Substitutions in a minibinder against a Klebsiella GGDEF domain-containing protein

The target is a GGDEF domain-containing protein from Klebsiella.

Target sequence: MENFEQKMESAFRATRKKRIHSYLMLIDVDNFKKINDTYGHEVGDAVLSRISTILRECAGEKDVPARFGGDELAIIVNNSNSKLVIAMVDIIQEKIKDLSLPSHKDMYCTVSIGISCAENKESIIEWIKEADQMLYEVKRNGKNGYCMPNN

Starting binder sequence: MKLSLKDITEESLEKILDSPKVEKIIDKYGRNKIKSAFEIIFEVLKNELGDDRDPEDALDEQEDEVKEILEEQFGLDGELVFEALKEAVRKLR

This is the structural model for those sequences.
Amino acid sequence: MENFEQKMESAFRATRKKRIHSYLMLIDVDNFKKINDTYGHEVGDAVLSRISTILRECAGEKDVPARFGGDELAIIVNNSNSKLVIAMVDIIQEKIKDLSLPSHKDMYCTVSIGISCAENKESIIEWIKEADQMLYEVKRNGKNGYCMPNN
Amino acid sequence: MKLSLKDITEESLEKILDSPKVEKIIDKYGRNKIKSAFEIIFEVLKNELGDDRDPEDALDEQEDEVKEILEEQFGLDGELVFEALKEAVRKLR
């Protein structure tokens, strides 16, 4: 019963200091359909599994990585600040650019990341919506990057 | 050879993790946790101080912040791990 939505609700309620907050990252694999079309769905699934492993490796003990449906990934970064979140995003982007599959070493993939802080949101819906808007902005502006509001 | 923060790559980090200076903290906390902590620290230092800074100088300049990250974000012994990291960075020269 401790699913991602419950973890979001817990993080949303726990915020006390403005410098230490919870952040939502929404992560999409860029051009995932093209990866599947070029290399097959088995490779696409391997890419998602490897990215999920990267997210778990980057996640601290309090953080909550998750995978939704096909190509959607997320992480709740608890008790953090914008400085640490940006550092984590930079590391995630680097590890994904260096991602290699044994049977397809020439494959290249990137991700787009939308980030939102729970602070000053009226609801979890607003928190998700802002992260989703940030993800949309990355995709509109060339993919392979991240976006966070007012920073 | 002059060492700077931009030279802390995956290869350099593995050398830091293989150093005898960090052996005890790796035995206590696990290699993956220590690797993740060091990655975050160097990325924060690069973002705050710039890529061209000497890594040992950067650690010394931001000692309190580095210890806080180690303790608050990773649950590590800040004093012990900070000193181990600094000593391991010295050996890269």
């Amino acid at each position: 019963m401790e699913n991602f939505e419950q973890k979001m609700e817990s993080a949303f309620r726990a915020t006390r200091k403005k410098r230490i907050h919870s952040y939502l990252m929404l992560i999409d694999v860029d051009n995932f359909k093209k990866i599947n079309d070029t290399y097959g769905h088995e490779v696409g699934d391997a890419v998602l599994s490897r990215i999920s492993t990267i997210l778990r490796e980057c996640a601290g003990e309090k953080d909550v990585p998750a995978r939704f449906g096909g190509d959607e990934l997320a992480i709740i970064v608890n008790n953090s600040n914008s400085k640490l979140v940006i550092a984590m995003v930079d590391i995630i982007q680097e590890k994904i650019k260096d991602l290699s599959l044994p049977s397809h070493k020439d494959m290249y993939c990137t991700v787009s990341i939308g980030i939102s802080c729970a602070e000053n949101k009226e609801s979890i819906i607003e928190w998700i919506k802002e992260a989703d808007q940030m993800l949309y902005e990355v995709k509109r502006n060339g993919k392979n990057g991240y976006c966070m509001p007012n920073n | 050879m002059k060492l700077s923060l931009k030279d802390i790559t995956e290869e350099s980090l593995e050398k830091i993790l293989d150093s005898p200076k960090v052996e005890k903290i790796i035995d206590k906390y696990g290699r993956n946790k220590i690797k993740s902590a060091f990655e975050i620290i160097f990325e924060v230092l690069k973002n705050e101080l710039g890529d061209d800074r000497d890594p040992e100088d950067a650690l010394d300049e931001q000692e309190d912040e580095v210890k806080e990250i180690l303790e608050e974000q990773f649950g590590l012994d800040g004093e012990l791990v900070f000193e181990a990291l600094k000593e391991a960075v010295r050996k890269l020269r």

All structures and binding changes here are computed predictions, not measurements.

Set against the starting binder, N47E/E72A is predicted to bind far worse. The model cannot place it reliably on the target. Binder N47, on helix 3, originally hydrogen bonds to target D90, while E72, on helix 4, has no stable contact. A glutamate facing D90 could be repelled, though the paired substitutions leave the cause open.

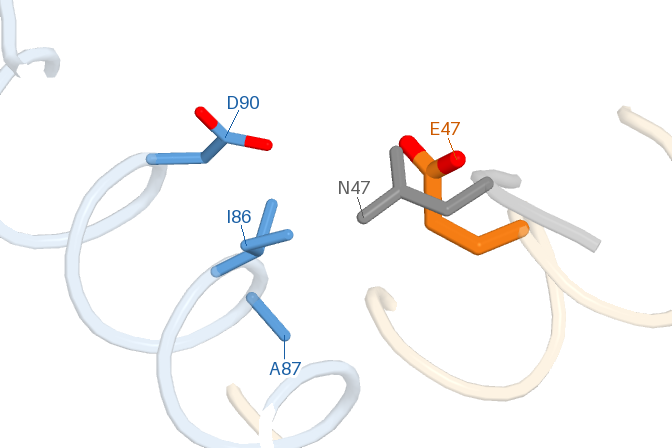
N47E near target I86, A87 and D90, with old side chains gray, new ones orange and target residues blue. Here and below, any dashes link polar atoms that lie close in one sampled model; the text follows the consensus of the predictions, so the two can differ.

My guess from the model is that Q73E/F74L greatly weakens binding. On helix 4, Q73 hydrogen bonds to the backbone of target N79 and rests against L84; F74 has no consistent contact. Glutamate cannot donate that hydrogen bond, and leucine might disturb the binder's own packing, but there is no trustworthy complex to check.

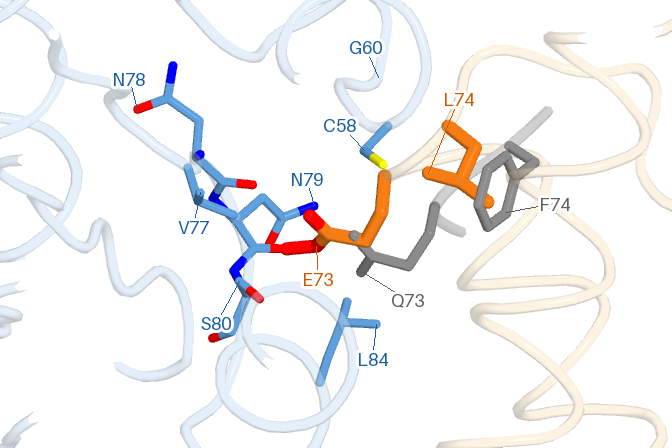
Q73E/F74L with target C58, G60, V77 through S80, and L84.

With I40A/E43D, the predicted outcome is a steep decline. In the starting binder, I40 on helix 3 lies against target A87, M88 and I91, and E43 against A87, D90 and I91. The variant's placement is uncertain. Shortening both side chains probably uncovers this largely hydrophobic patch while keeping a negative charge near D90.

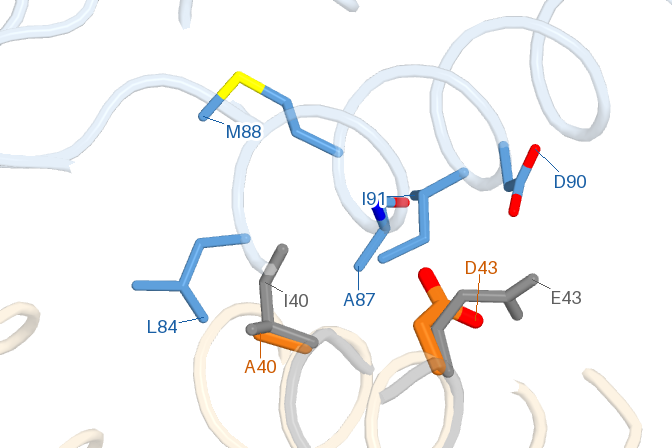
I40A/E43D overlaid on the earlier design's pose, with target A87, M88, D90 and I91.

V44D/N47T shows a large loss in predicted affinity, with no dependable binding mode. Binder V44 normally leans on target K83. Aspartate might seem a good partner for lysine, but it offers little nonpolar surface and is a poor helix former. Threonine may also fail to reach target D90 as N47 does.

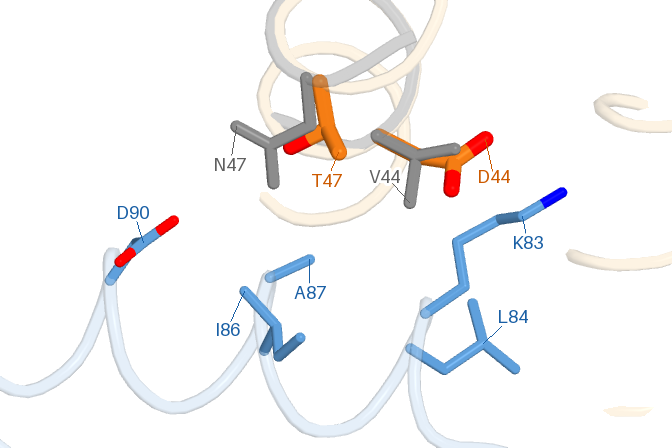
V44D/N47T overlaid on the earlier design's pose, with target K83, L84, A87 and D90.

Where K33N/E72A is made, predicted affinity is roughly preserved. On helix 3, the salt bridge from K33 to target E61 gives way to a glancing contact, while A72 gains a backbone hydrogen bond to target N79. Tolerance of E72A here points toward N47E as the earlier problem. The starting binder remains the running best.

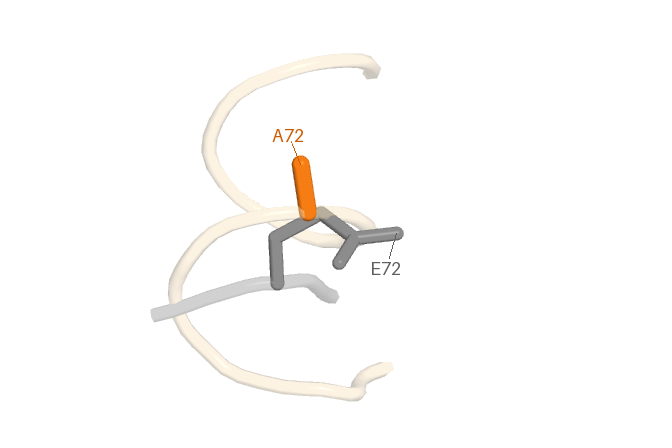
E72A, with no target residue close enough to draw.

For S36N/E39L, the predicted call is little change in binding. Binder S36 only grazes target E57, and asparagine grazes E57 and A59. Leucine gives up the salt bridge from E39 to target K95 and just brushes I91, so that bridge appears dispensable. Neither substitution is kept.

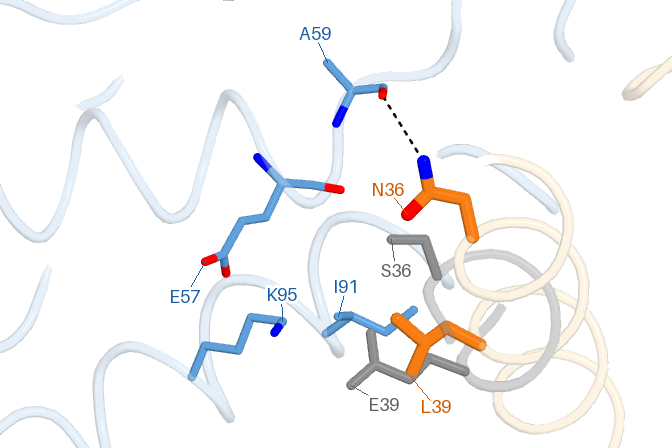
S36N/E39L with target E57, A59, I91 and K95.

Compared with the running best, E48L/F74L is predicted to be far inferior, and its docking is unresolved. Binder E48, on helix 3, lies against target K83 and forms a salt bridge that leucine cannot make. However, F74L also appears in an earlier large loss, so either substitution could be responsible.

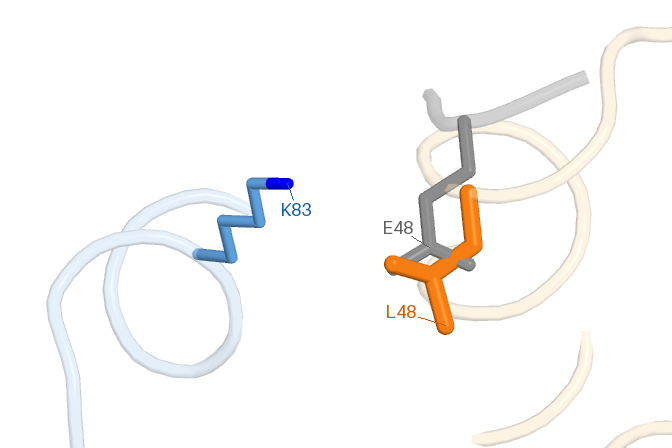
E48L beside target K83.

I expect from the model that E39V/I69T weakens binding. No convincing complex emerges. Valine removes the salt bridge to target K95, but so does the tolerated leucine. Likelier explanations are valine's poorer fit in a helix, or polar threonine replacing I69 where helix 4 meets hydrophobic target L84.

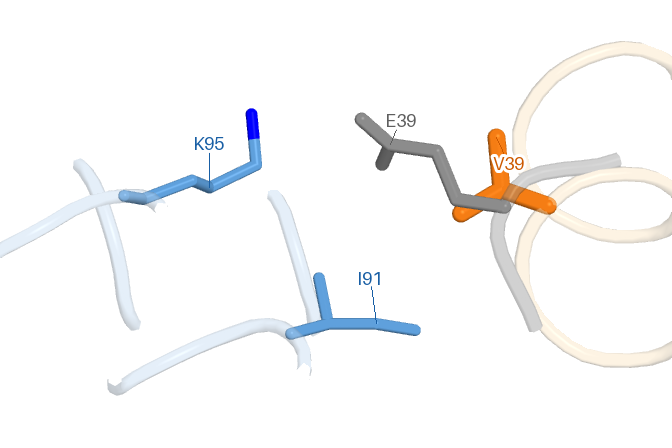
E39V with target I91 and K95.

Changing the binder by V44Y/E72H gives a predicted improvement. Tyrosine keeps the contact with target K83, probably offering its long side chain a broader surface, while H72 lightly touches target N79. Binder N32 gains a hydrogen bond to target E57, and K33 one to the backbone of A59. Binder N47 and E65 lose their bonds to target D90 and K83, respectively. The interface seems to resettle, so credit belongs to the pair, which becomes the running best.

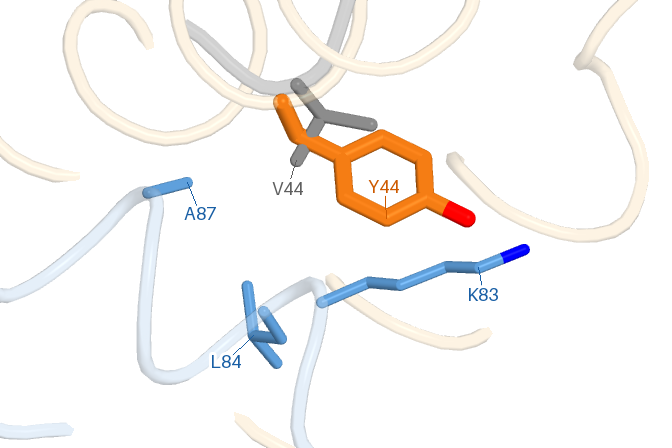
V44Y with target K83, L84 and A87.

R31K/E43Q leaves predicted affinity about the same. Binder position 31 makes no lasting contact either way. Q43 covers target A87, D90 and I91 as glutamate does, without the like charge beside D90. Binder N47 regains its hydrogen bond to D90, while S36 loses contact with target C58. Neutralizing position 43 appears insufficient, and the pair is dropped.

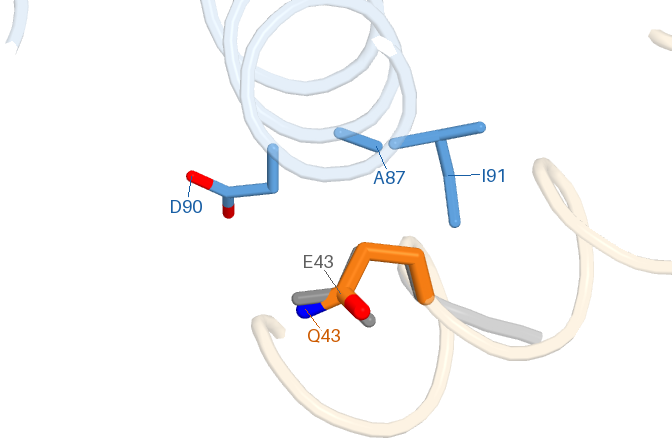
E43Q with target A87, D90 and I91.

With L13M/E43R, predicted affinity climbs sharply. Position 13, on helix 1, has no steady target contact before or after. R43 keeps the packing against target A87, D90 and I91 and adds salt bridges to D90 and E94. Arginine's long stem and positive tip suit a hydrophobic patch with an acidic rim, making it the likely driver, although it is not tested alone. Both substitutions enter the running best.

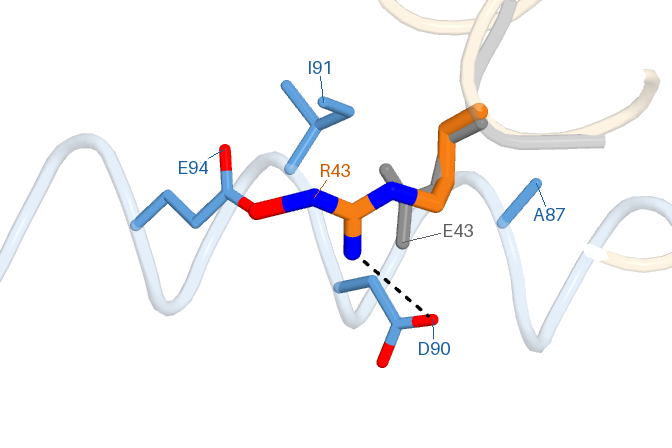
E43R with target A87, D90, I91 and E94.

The predicted call on E39V/N47I is much reduced binding. V39 still touches target I91 but loses the salt bridge to K95. N47, by now only skimming the target, becomes an isoleucine pressed against target K83, I86 and A87. Meanwhile binder N32 loses target E57 and I40 loses C58, suggesting that the new packing shifts helix 3 at the expense of existing contacts.

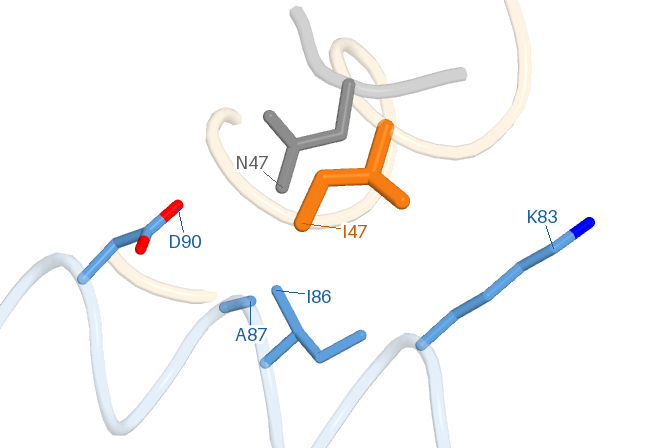
N47I with target K83, I86, A87 and D90.

Against the running best, E39Q/Q73F is predicted to be far superior. Q39 stays against target I91 and hydrogen bonds to K95 in place of the salt bridge. F73 gives up glutamine's contacts with target D63 and L84 to lie over A59 and G60, keeping a backbone hydrogen bond with E61. Those small residues plausibly leave room for a flat ring. Binder S36 gains a hydrogen bond to K95, I40 contacts A87 and H72 bonds with the E61 backbone, although F74 leaves G60. This pair is carried forward.

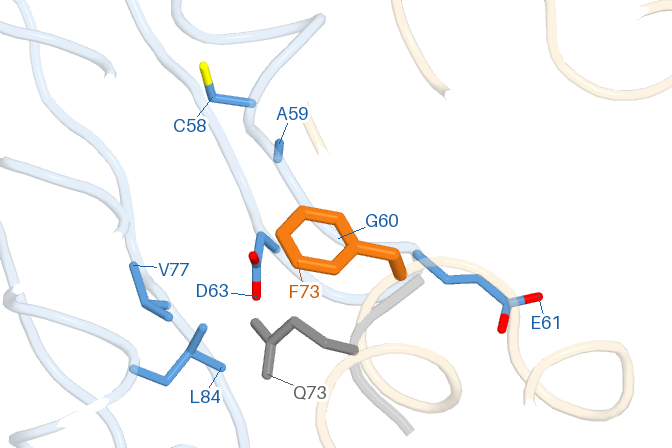
Q73F with target C58 through E61, D63, V77 and L84.

My reading of the prediction is that S36D/F73L weakens binding considerably. D36 turns serine's hydrogen bond to target K95 into a salt bridge, but puts a negative charge beside target E57. L73 only skims the target's C58 to E61 stretch, losing the ring's packing and the backbone hydrogen bond. Binder N32 also loses E57. Repulsion and poorer loop coverage may both contribute.

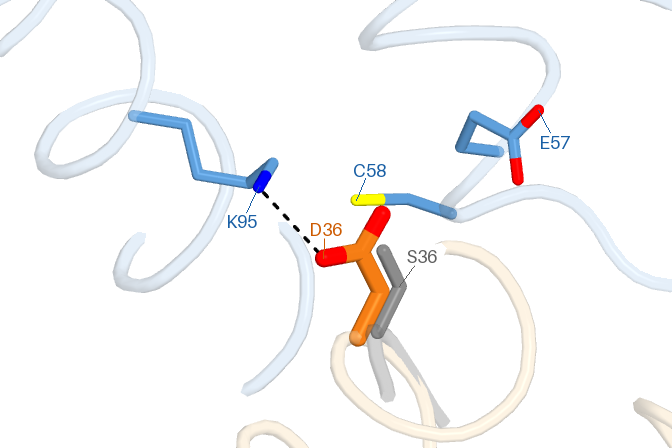
S36D with target E57, C58 and K95.

Restoring the starting residues with Y44V/H72E brings a predicted decline. V44 touches target L84 instead of K83. H72, which now sits against target D63 and L84 and hydrogen bonds to D63 and the N78 backbone, becomes a glutamate turned toward N79. Position 72 keeps its backbone bond with target E61, but F73 loses its own. Histidine probably suits the acidic D63 neighborhood better, though tyrosine's share remains unseparated.

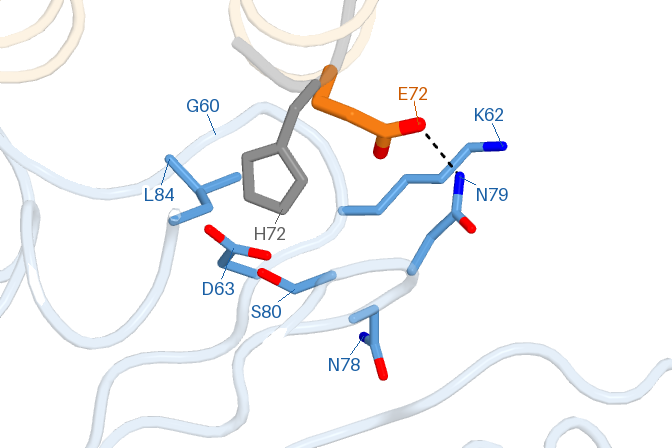
H72E with target G60, K62, D63, N78 through S80, and L84.

I40M/N47R comes out with a large loss in predicted affinity. M40 retains target M88 and I91 but loses isoleucine's contacts with C58 and A87, and binder S36 slips off target E57. R47 gains packing against target I86 and a salt bridge to D90, which binder R43 already engages. The extra bridge seemingly cannot offset a poorer hydrophobic fit, or arginine itself crowds the site.

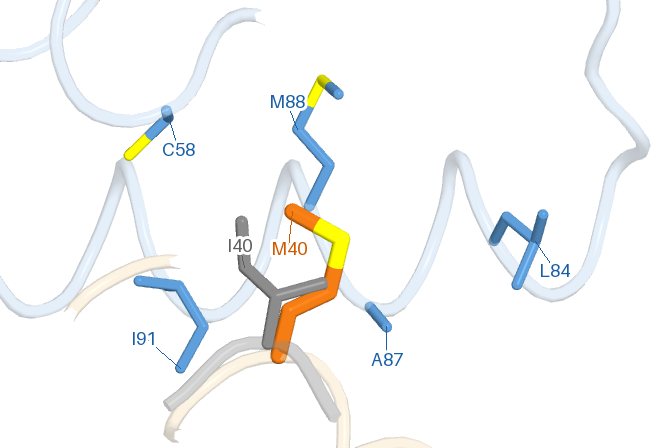
I40M with target C58, L84, A87, M88 and I91.

The best design overall carries L13M/E39Q/E43R/V44Y/E72H/Q73F. It has a confidently modelled interface and is predicted to bind far better than the start.

Final binder sequence: MKLSLKDITEESMEKILDSPKVEKIIDKYGRNKIKSAFQIIFRYLKNELGDDRDPEDALDEQEDEVKEILEHFFGLDGELVFEALKEAVRKLR

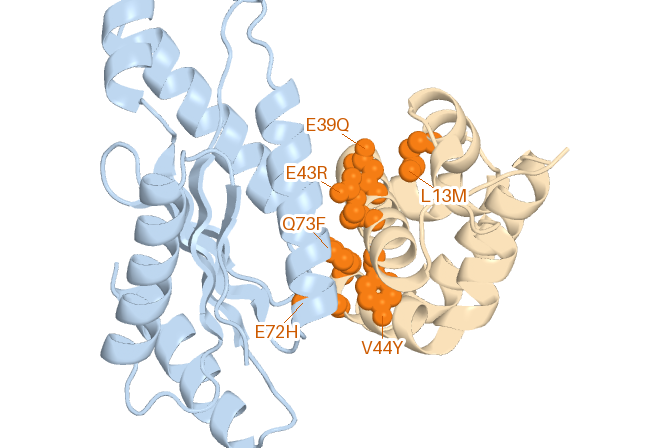
The final complex, with the target pale blue, the binder pale orange and side chains differing from the start as orange spheres.

The predictions favor a binder whose helix 3 covers the target's A87, M88 and I91 patch, with isoleucine at position 40 and a long, positive side chain at 43 reaching target D90 and E94. Around these, binder Y44 and E48 hold target K83, neutral polar S36 and Q39 meet K95, and N32 and K33 engage the region around E57. On helix 4, they favor hydrophobic I69 against target L84, histidine at 72 beside D63, and an aromatic ring at 73 over A59 and G60, with backbone hydrogen bonds to E61.

They disfavor acidic binder residues facing target E57, D63 or D90, smaller or more flexible replacements for I40, and valine at 39. Binder N47 and F74 are safest left alone, since every variant changing them is predicted to bind far worse. Because all substitutions come in pairs, these individual preferences are inferences. An added salt bridge looks most useful when the surrounding packing survives.